The starting design was a nanobody of 125 residues that sat against its target, a DUF3489 domain-containing protein from Pseudomonadota, by way of its CDR3 loop.

The target's sequence was: MPDDKIEIENVNKPGRSERVDRAKYQAMRKALLATLPDEAPGLTVPDAKEALLPLLSDELFPQGATAGWWLKAVQLDLEAKGVIKRAPRKPVHLYRLAAS

The nanobody began as: QVQLQESGGGLVQAGGSLRLSCTTSGFTLSSYTISWFRQAPGEEREFVGAISGRGGSTDYADSVKGRFTISRDNAKNTFYLQMNSLKTEDTAVYYCAADDNPDLMSTYDDFYEYWGQGTQVTVSS

Backbone model:
């Protein structure tokens, strides 16, 4: 059977991982990466959330429920893995890094 | 205004039991996930356990599984941490924390927006 969980990291907690729902993680990851610019400074977290909500499946995120939690989970994991980065701004802006 | 207040800490001998309370105000209990964290001097805050708002699902750190139990009393706006079979390594300041999310729990403290002031638990040998 395929594992229905995926391990995620947290840029603020090096060396630790947590297991979360694979389907929801992957859907949010796809939506976030489709939304973020590939140049600094990028989008604020609230602007990214607003822009990605229409990309989320209603089956996985009914009425956008839990999207904020999943955005945070994916953000922290992708920052830990060097896929996205925070621009040095207030409020925080996020953008995609190019594949190595 | 969301507020959390821990109570029930104190000195207890190893092998003993203690019950902590987290009294809440300013939110509906079923709308928030509540967790307990602890911090020993010079260490980072460590996840102890959590209870979801909807459904009352629980999760615990491996170091406390089978010894600690989280429960709630919605009529009193209070969450509890029942600690049994206490060990000296359980000595810490215990915090309750809350996130505006009824279903999802995290072991990371940066997912929780609201925090109590903490209550000291000291386990003597």
């Amino acid at each position: 059977m395929p594992d229905d969980k995926i391990e995620i990291e947290n840029v603020n907690k090096p060396g630790r991982s947590e297991r979360v729902d694979r389907a929801k993680y992957q859907a949010m990851r796809k939506a976030l990466l489709a939304t973020l610019p590939d140049e600094a400074p990028g989008l604020t977290v609230p602007d990214a959330k607003e822009a990605l909500l229409p990309l989320l499946s209603d089956e996985l995120f009914p009425q956008g429920a839990t999207a904020g939690w999943w955005l945070k989970a994916v953000q922290l994991d992708l920052e830990a893995k060097g896929v996205i980065k925070r621009a040095p701004r207030k409020p925080v802006h996020l953008y995609r890094l190019a594949a190595s | 205004q969301v507020q959390l207040q821990e109570s029930g800490g104190g000195l207890v001998q190893a092998g003993g039991s203690l019950r902590l309370s987290c009294t809440t105000s300013g939110f509906t209990l079923s709308s928030y996930t509540i967790s307990w964290f602890r911090q020993a001097p010079g260490e980072e805050r460590e996840f102890v356990g959590a209870i979801s708002g909807r459904g009352g699902s629980t999760d615990y750190a491996d170091s406390v599984k089978g010894r600690f139990t989280i429960s709630r009393d919605n009529a009193k706006n209070t969450f509890y941490l029942q600690m049994n079979s206490l060990k000296t390594e359980d000595t810490a300041v215990y915090y309750c924390a809350a996130d505006d999310n009824p279903d999802l729990m995290s072991t990371y403290d940066d997912f929780y927006e609201y925090w109590g002031q903490g209550t000291q638990v000291t386990v003597s040998s």

We will number residues sequentially along each chain, without an antibody scheme. Every structure and effect described here was computed, and none was measured.

On one side, the binder's Asn101, Leu104, Ser106 and Phe111 gathered around Trp69, in a helix of the target. On the other, its Ser106 and Thr107 hydrogen-bonded to Glu18 in a target strand, while its Tyr108, Asp109 and Asp110 met the target loop bearing Asn10, Asn12 and Lys13. This design was our first baseline, meaning the best so far, from which a mutant was made and against which it was judged.

With the substitution L104Y, the binder showed a loss in predicted affinity relative to the baseline. Leu104 had rested against the target's Thr66, Trp69 and Trp70. Tyrosine brings a larger, rigid ring and a hydroxyl, which may have fitted poorly there, but the mutant could not be placed reliably on the target.

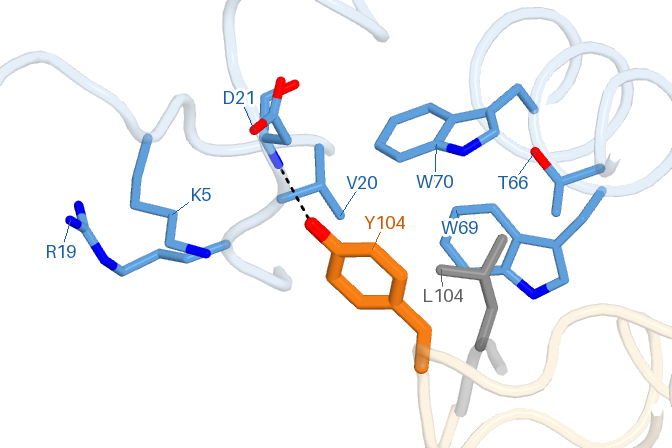
L104Y is shown with the old side chain in gray, the new one in orange, and target residues including Thr66, Trp69 and Trp70 in blue. Throughout, dashed lines are the polar contacts of just the one model drawn; some don't hold up in repeat predictions, and the text doesn't count them.

Computed affinity following Y108N turned out lower. The binder's tyrosine had lain across the target's Asn10, Lys13, Arg16 and Glu18. Even charged side chains have hydrocarbon stems on which a ring can rest, and asparagine probably covered too little of them, though no dependable pose emerged to confirm it.

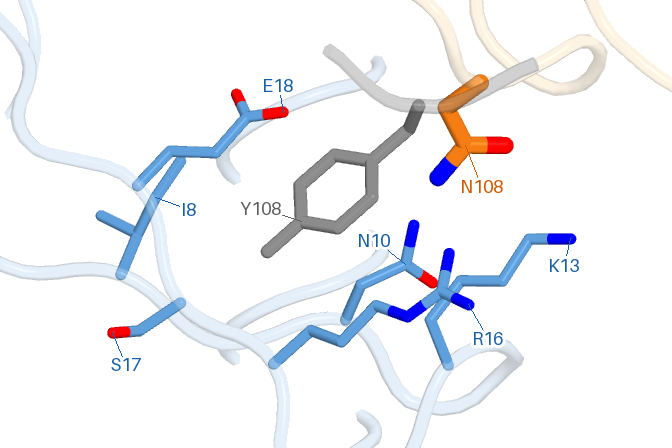
Y108N is seen among the target's Asn10, Lys13, Arg16 and Glu18.

With the baseline as reference, modelled affinity following L104I decreased. Isoleucine is as hydrophobic as leucine but branches closer to the backbone, so it may have sat awkwardly beside the target's Trp69 and Trp70. The new contacts remained uncertain.

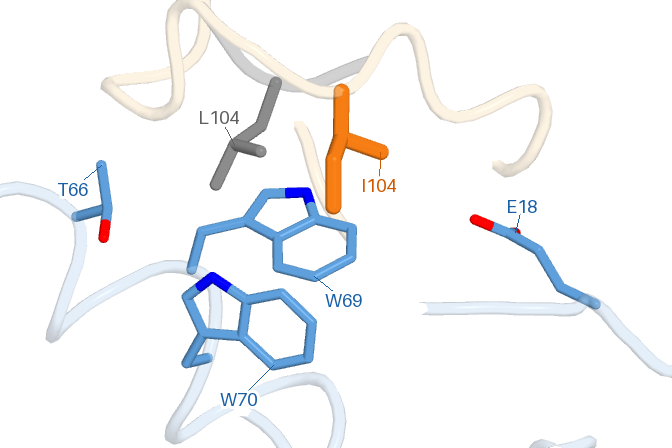
L104I appears beside the target's Thr66, Trp69 and Trp70.

After T107K, the expected affinity for the target was lower. Thr107 had hydrogen-bonded to the target's Glu18. You might imagine a lysine pairing with that acid, yet no convincing arrangement appeared. Perhaps it was too long to replace the hydroxyl, or was repelled by the target's nearby Arg16.

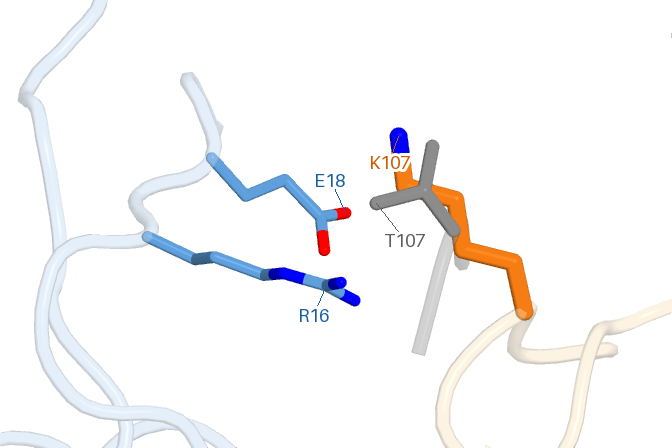
T107K is drawn with the target's Arg16 and Glu18.

The short version for Y108I with D110H was a prediction of worse binding. The binder gave up both the ring lying against the target's loop and the carboxylate suited to hydrogen bonding with that loop's Asn10 and Asn12. The mutant's placement was unclear, and either substitution could have been responsible.

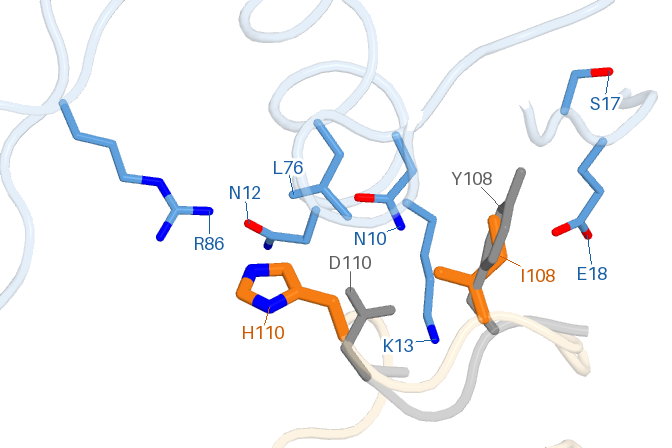
Y108I and D110H are shown near the target's Asn10, Asn12, Lys13 and Glu18.

Carrying D109S and F111T, the next mutant lost predicted affinity against the baseline. Asp109 had formed a salt bridge with the target's Lys13, and Phe111 had nestled against the target's Trp69, Lys72, Ala73 and Leu76. Small hydroxyl side chains supply neither the charge nor the broad nonpolar surface. No trustworthy pose resulted, and we could not separate the two effects.

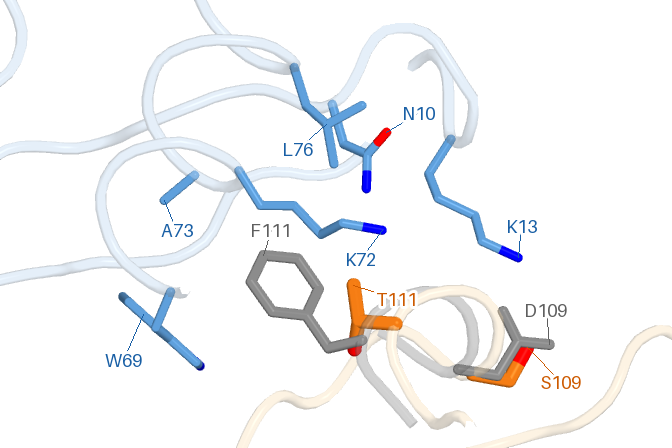
D109S and F111T are laid onto the earlier design's pose, by the target's Lys13, Trp69, Lys72, Ala73 and Leu76.

Following N101W, modelled affinity came out lower. Asn101 had touched the target's Trp69. Two tryptophans can stack, but only given room and a suitable angle. This mutant had no well-defined position on the target, so crowding was only a possible explanation.

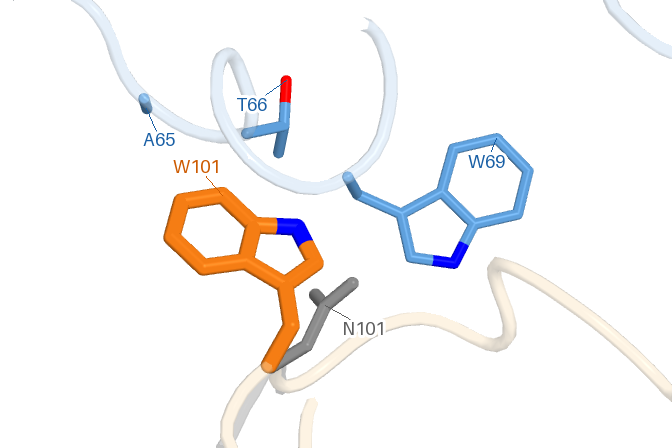
N101W is overlaid on the earlier design's pose with the target's Ala65, Thr66 and Trp69.

Predicted affinity following D99A and Y108W, set against the baseline, increased greatly. Trp108 kept the tyrosine's contacts with the target's Asn10, Lys13, Arg16 and Glu18, and extended to its Ile8, Glu9 and Ser17. Position 99 only grazed the target's Trp69, before and after. Elsewhere, the binder's Asp110 came against the target's Leu76, the binder's Phe111 gained contact with the target's Ile8 and a backbone hydrogen bond to Trp69, and the binder's Leu104 left the target's Thr66.

The wider ring, spanning strand and loop, offered a plausible explanation. However, removing a charge at position 99 could also have helped, and neither substitution was tested alone. Both were carried forward as the new baseline.

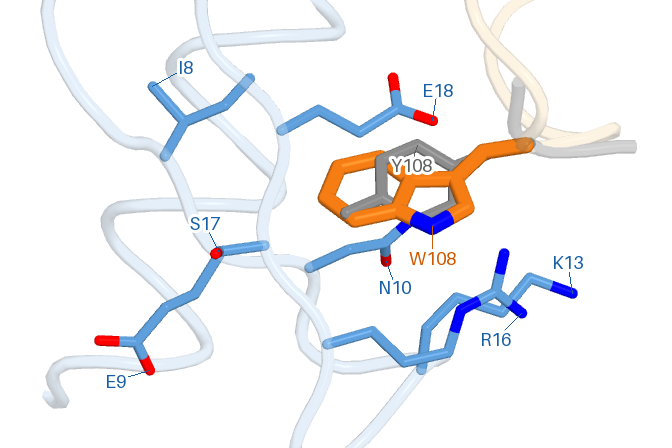
Y108W is shown with the target's Ile8, Glu9, Asn10, Lys13, Arg16, Ser17 and Glu18.

After T107G and W108R together, computed affinity was far lower. In the baseline, Thr107 hydrogen-bonded to the target's Arg16 and Glu18, with a backbone bond to Glu18 as well. Glycine made no lasting contact. Arg108 formed a salt bridge with that glutamate, but the binder sat differently, and the ion pair apparently could not make up for the lost bonds and packing.

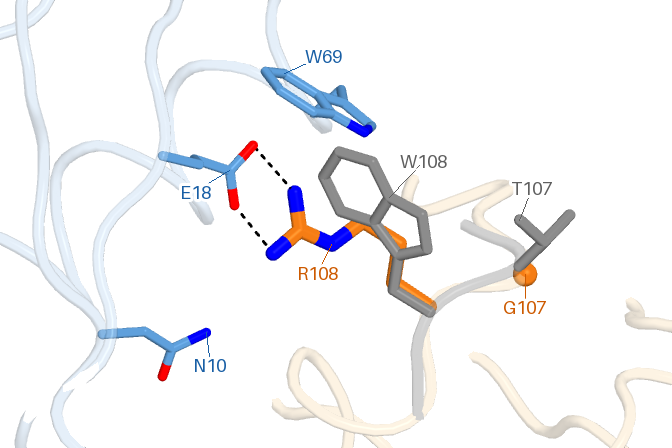
T107G and W108R appear with the old binder laid onto the new pose, near the target's Asn10, Glu18 and Trp69.

For T107I with W108L, in short, the prediction was much worse binding. Isoleucine kept threonine's branching but lacked its hydroxyl for the target's Arg16 and Glu18, and leucine offered less surface than tryptophan. Hydrophobicity alone seemed insufficient, although the pose was unresolved and neither substitution could be singled out.

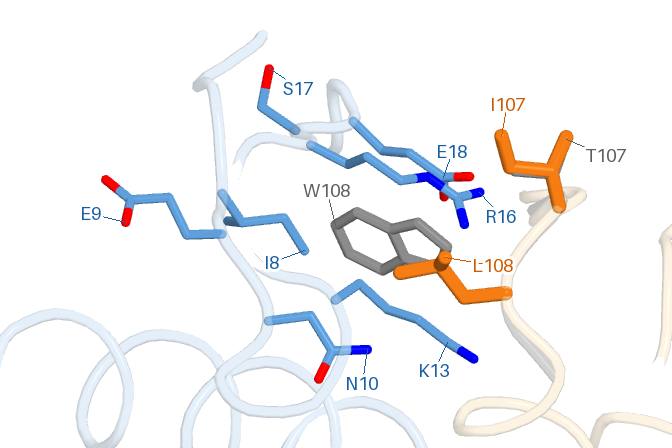
T107I and W108L are superimposed on the earlier design's pose, among the target's Ile8, Asn10, Lys13, Arg16 and Glu18.

With A99M, the binder showed a gain in predicted affinity over the baseline. Where alanine had hardly reached the target's Trp69, methionine lay against it. Its long, flexible, sulfur-bearing side chain suits an aromatic face, which probably explained the gain. The binder's Asp110 also recovered a backbone hydrogen bond to the target's Lys72, seen in the starting design, while the binder's Phe111 lost touch with that lysine. Met99 joined Trp108 in the baseline.

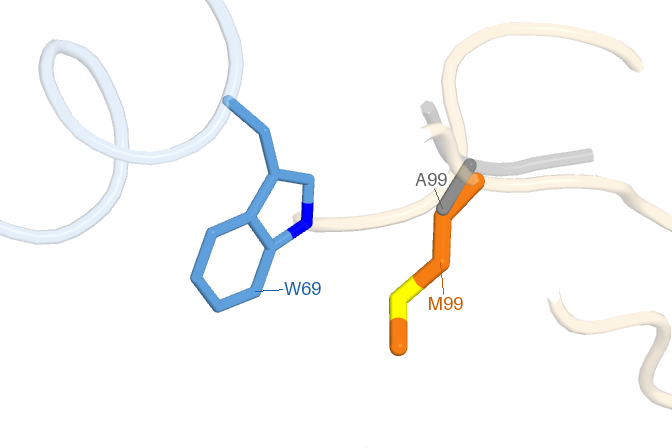
A99M is drawn beside the target's Trp69.

Modelled affinity following L104G turned out essentially unchanged. Leu104 had by now been leaning on the target's Val20 and Trp69. Glycine made no persistent contact, but the binder's Asp103 gained a salt bridge with the target's Lys24, which may have compensated. Having no side chain here seemed easier to tolerate than an ill-fitting one, though tyrosine and isoleucine had been tried on a different baseline. Leucine stayed.

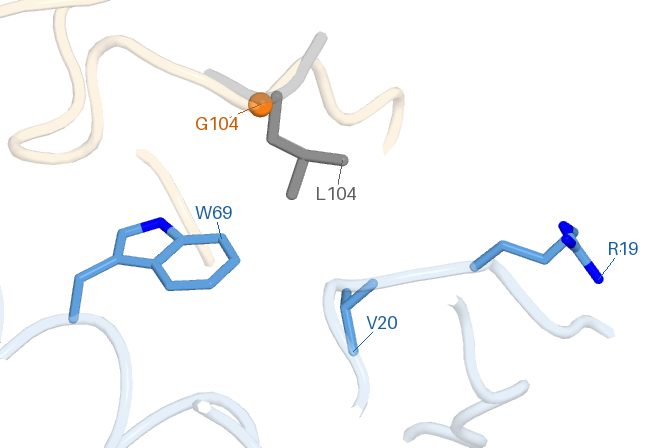
L104G is seen with the target's Arg19, Val20 and Trp69.

Against the baseline, expected affinity following W108R on its own fell sharply. Tryptophan had covered a target patch reaching from Ile8 to Glu18. Arginine lacks that broad ring and may have been repelled by the target's Lys13 and Arg16. Its placement was uncertain, but the loss evidently required no change at the binder's Thr107.

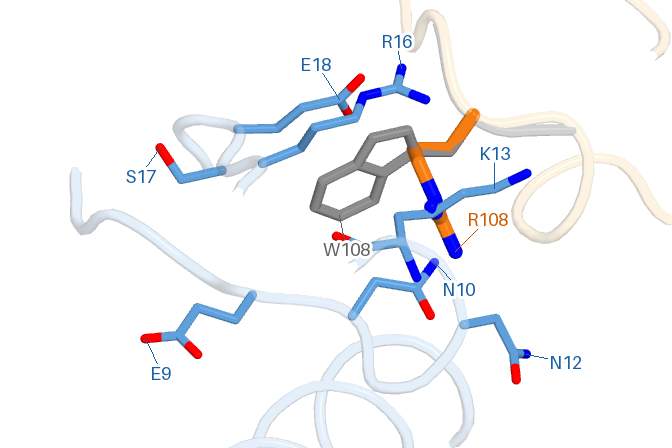
W108R is laid onto the earlier design's pose, near the target's Asn10, Lys13, Arg16 and Glu18.

After D110I, computed affinity was much lower. Asp110 had hydrogen-bonded to the target's Asn10 and Asn12 while also reaching its Lys72 and Leu76, linking loop and helix. Isoleucine's side chain cannot form hydrogen bonds, a likely cause, although the mutant gave no reliable structure to inspect.

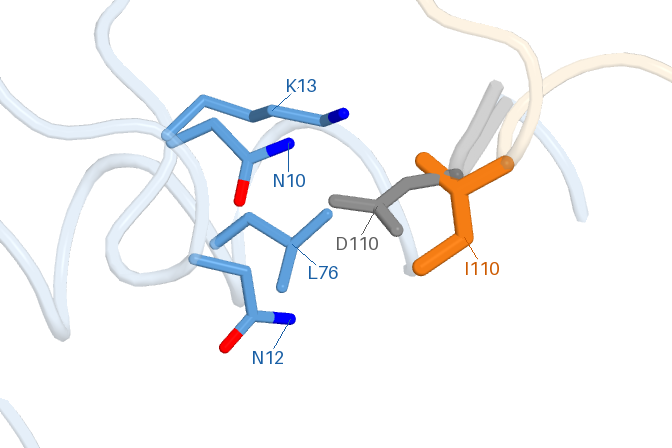
D110I appears with the target's Asn10, Asn12, Lys13 and Leu76.

The upshot for N101T with F111M was far weaker predicted binding. Thr101 still touched the target's Trp69. Met111 kept the target's Trp69 and Ala73 and added Lys72, but lost phenylalanine's contacts with Ile8 and Leu76 and its backbone bond to Trp69. The binder's Asp110 also left Leu76. The ring may have filled this space better, but position 101 could equally have contributed.

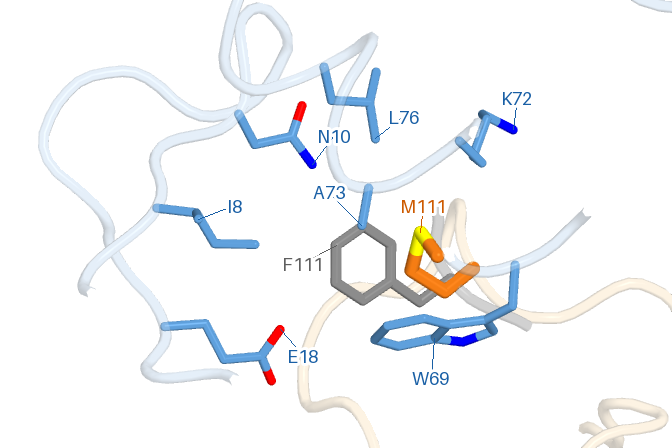
F111M is shown among the target's Ile8, Trp69, Lys72, Ala73 and Leu76.

With W108D, the binder suffered a large loss in modelled affinity. Aspartate hydrogen-bonded to the target's Asn10 and formed a salt bridge with Lys13. The binder's Asp110 also paired with that lysine, and the binder's Asp100 reached the target's Thr66 and Gly68. Yet tryptophan's broad coverage disappeared, as did the binder's hydrogen bond from Ser106 to the target's Glu18, and Thr107's bond to Arg16 and backbone bond to Glu18. The new polar contacts apparently could not repay those losses.

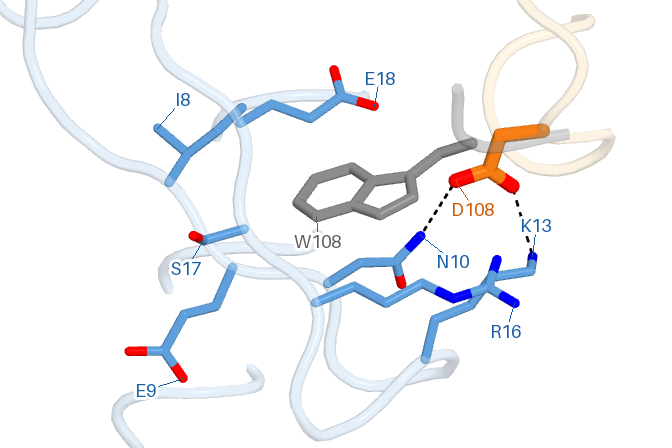
W108D is drawn with the target's Ile8, Asn10, Lys13, Arg16 and Glu18.

Following N101I, predicted affinity proved far lower. Isoleucine kept asparagine's contact with the target's Trp69 and added Thr66. The binder's Met105 also met the target's Trp69 and Trp70, and the binder's Glu44 paired with the target's Arg16. Meanwhile, the binder's Leu104, Thr107 and Phe111 lost their respective contacts with the target's Trp69, Arg16 and Ile8. The branched side chain may have shifted CDR3, though this exchange did not clearly explain so large a drop.

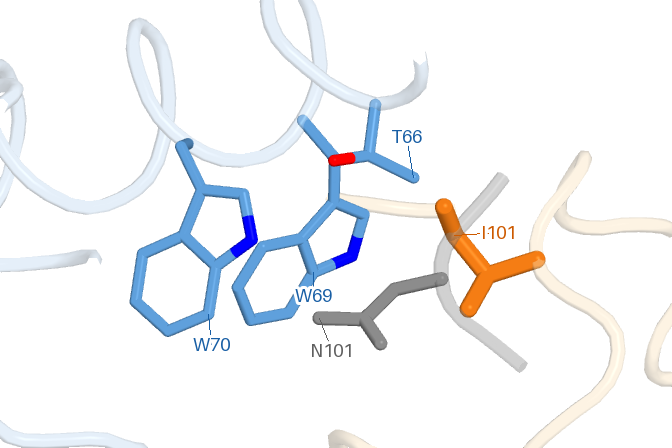
N101I is seen beside the target's Thr66, Trp69 and Trp70.

Relative to the baseline, computed affinity following D109Y decreased. Tyrosine still lay against the target's Lys13, but aspartate's salt bridge was gone. This suggested that the lysine was better met from this position by a negative charge.

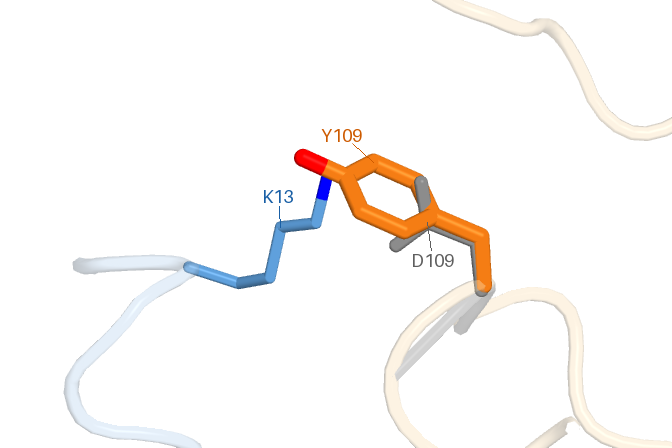
D109Y appears next to the target's Lys13.

After S106Y, the expected affinity was much lower. Serine's hydrogen bond to the target's Glu18 gave way to a ring resting on Glu18 and Trp69. The binder's Asp110 left the target's Leu76, and the binder's Phe111 lost both the target's Ile8 and its backbone bond to Trp69. The added bulk probably pushed these residues out of place.

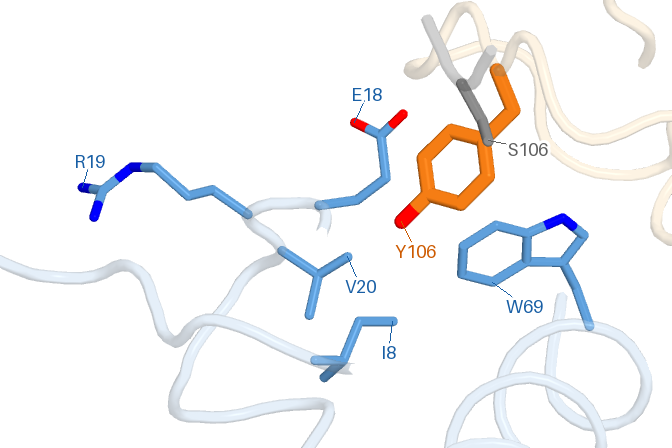
S106Y is shown with the target's Ile8, Glu18 and Trp69.

The best design overall therefore carried D99M and Y108W. It had a confidently modelled interface and was predicted to bind far better than the start.

Its sequence was: QVQLQESGGGLVQAGGSLRLSCTTSGFTLSSYTISWFRQAPGEEREFVGAISGRGGSTDYADSVKGRFTISRDNAKNTFYLQMNSLKTEDTAVYYCAAMDNPDLMSTWDDFYEYWGQGTQVTVSS

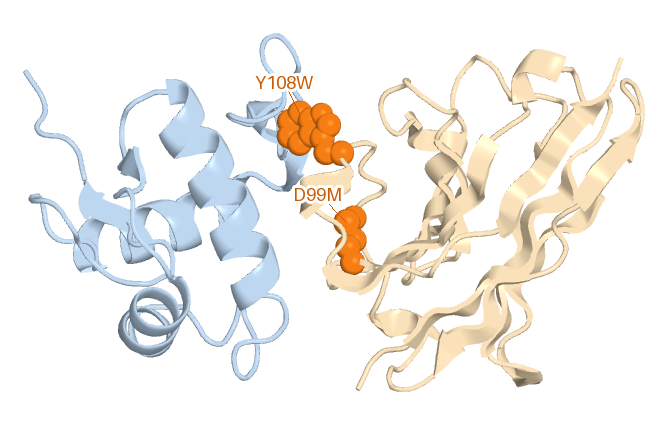
The whole final complex is shown with the target in pale blue, the binder in pale orange, and the changed side chains, Met99 and Trp108, as orange spheres.

So what did this target want from a binder? The predictions favored a broad aromatic ring at binder position 108, with tryptophan the best of those tried, across the target's strand and loop from Ile8 to Glu18. Around it they favored short polar side chains: Ser106 and Thr107 for the target's Glu18, Asp109 for its Lys13, and Asp110 for its Asn10 and Asn12. Against the target's Trp69, they favored a flexible, nonpolar Met99 and the retention of Asn101 and Phe111, although phenylalanine was never replaced alone.

Binder position 104 accepted leucine or glycine, while tyrosine and isoleucine fared worse. The predictions also argued against small or charged residues at 108, added bulk at 101 or 106, and giving up the hydroxyl at 107 or the acids at 109 and 110. New contacts were favored when they left that polar network and its aromatic packing largely intact.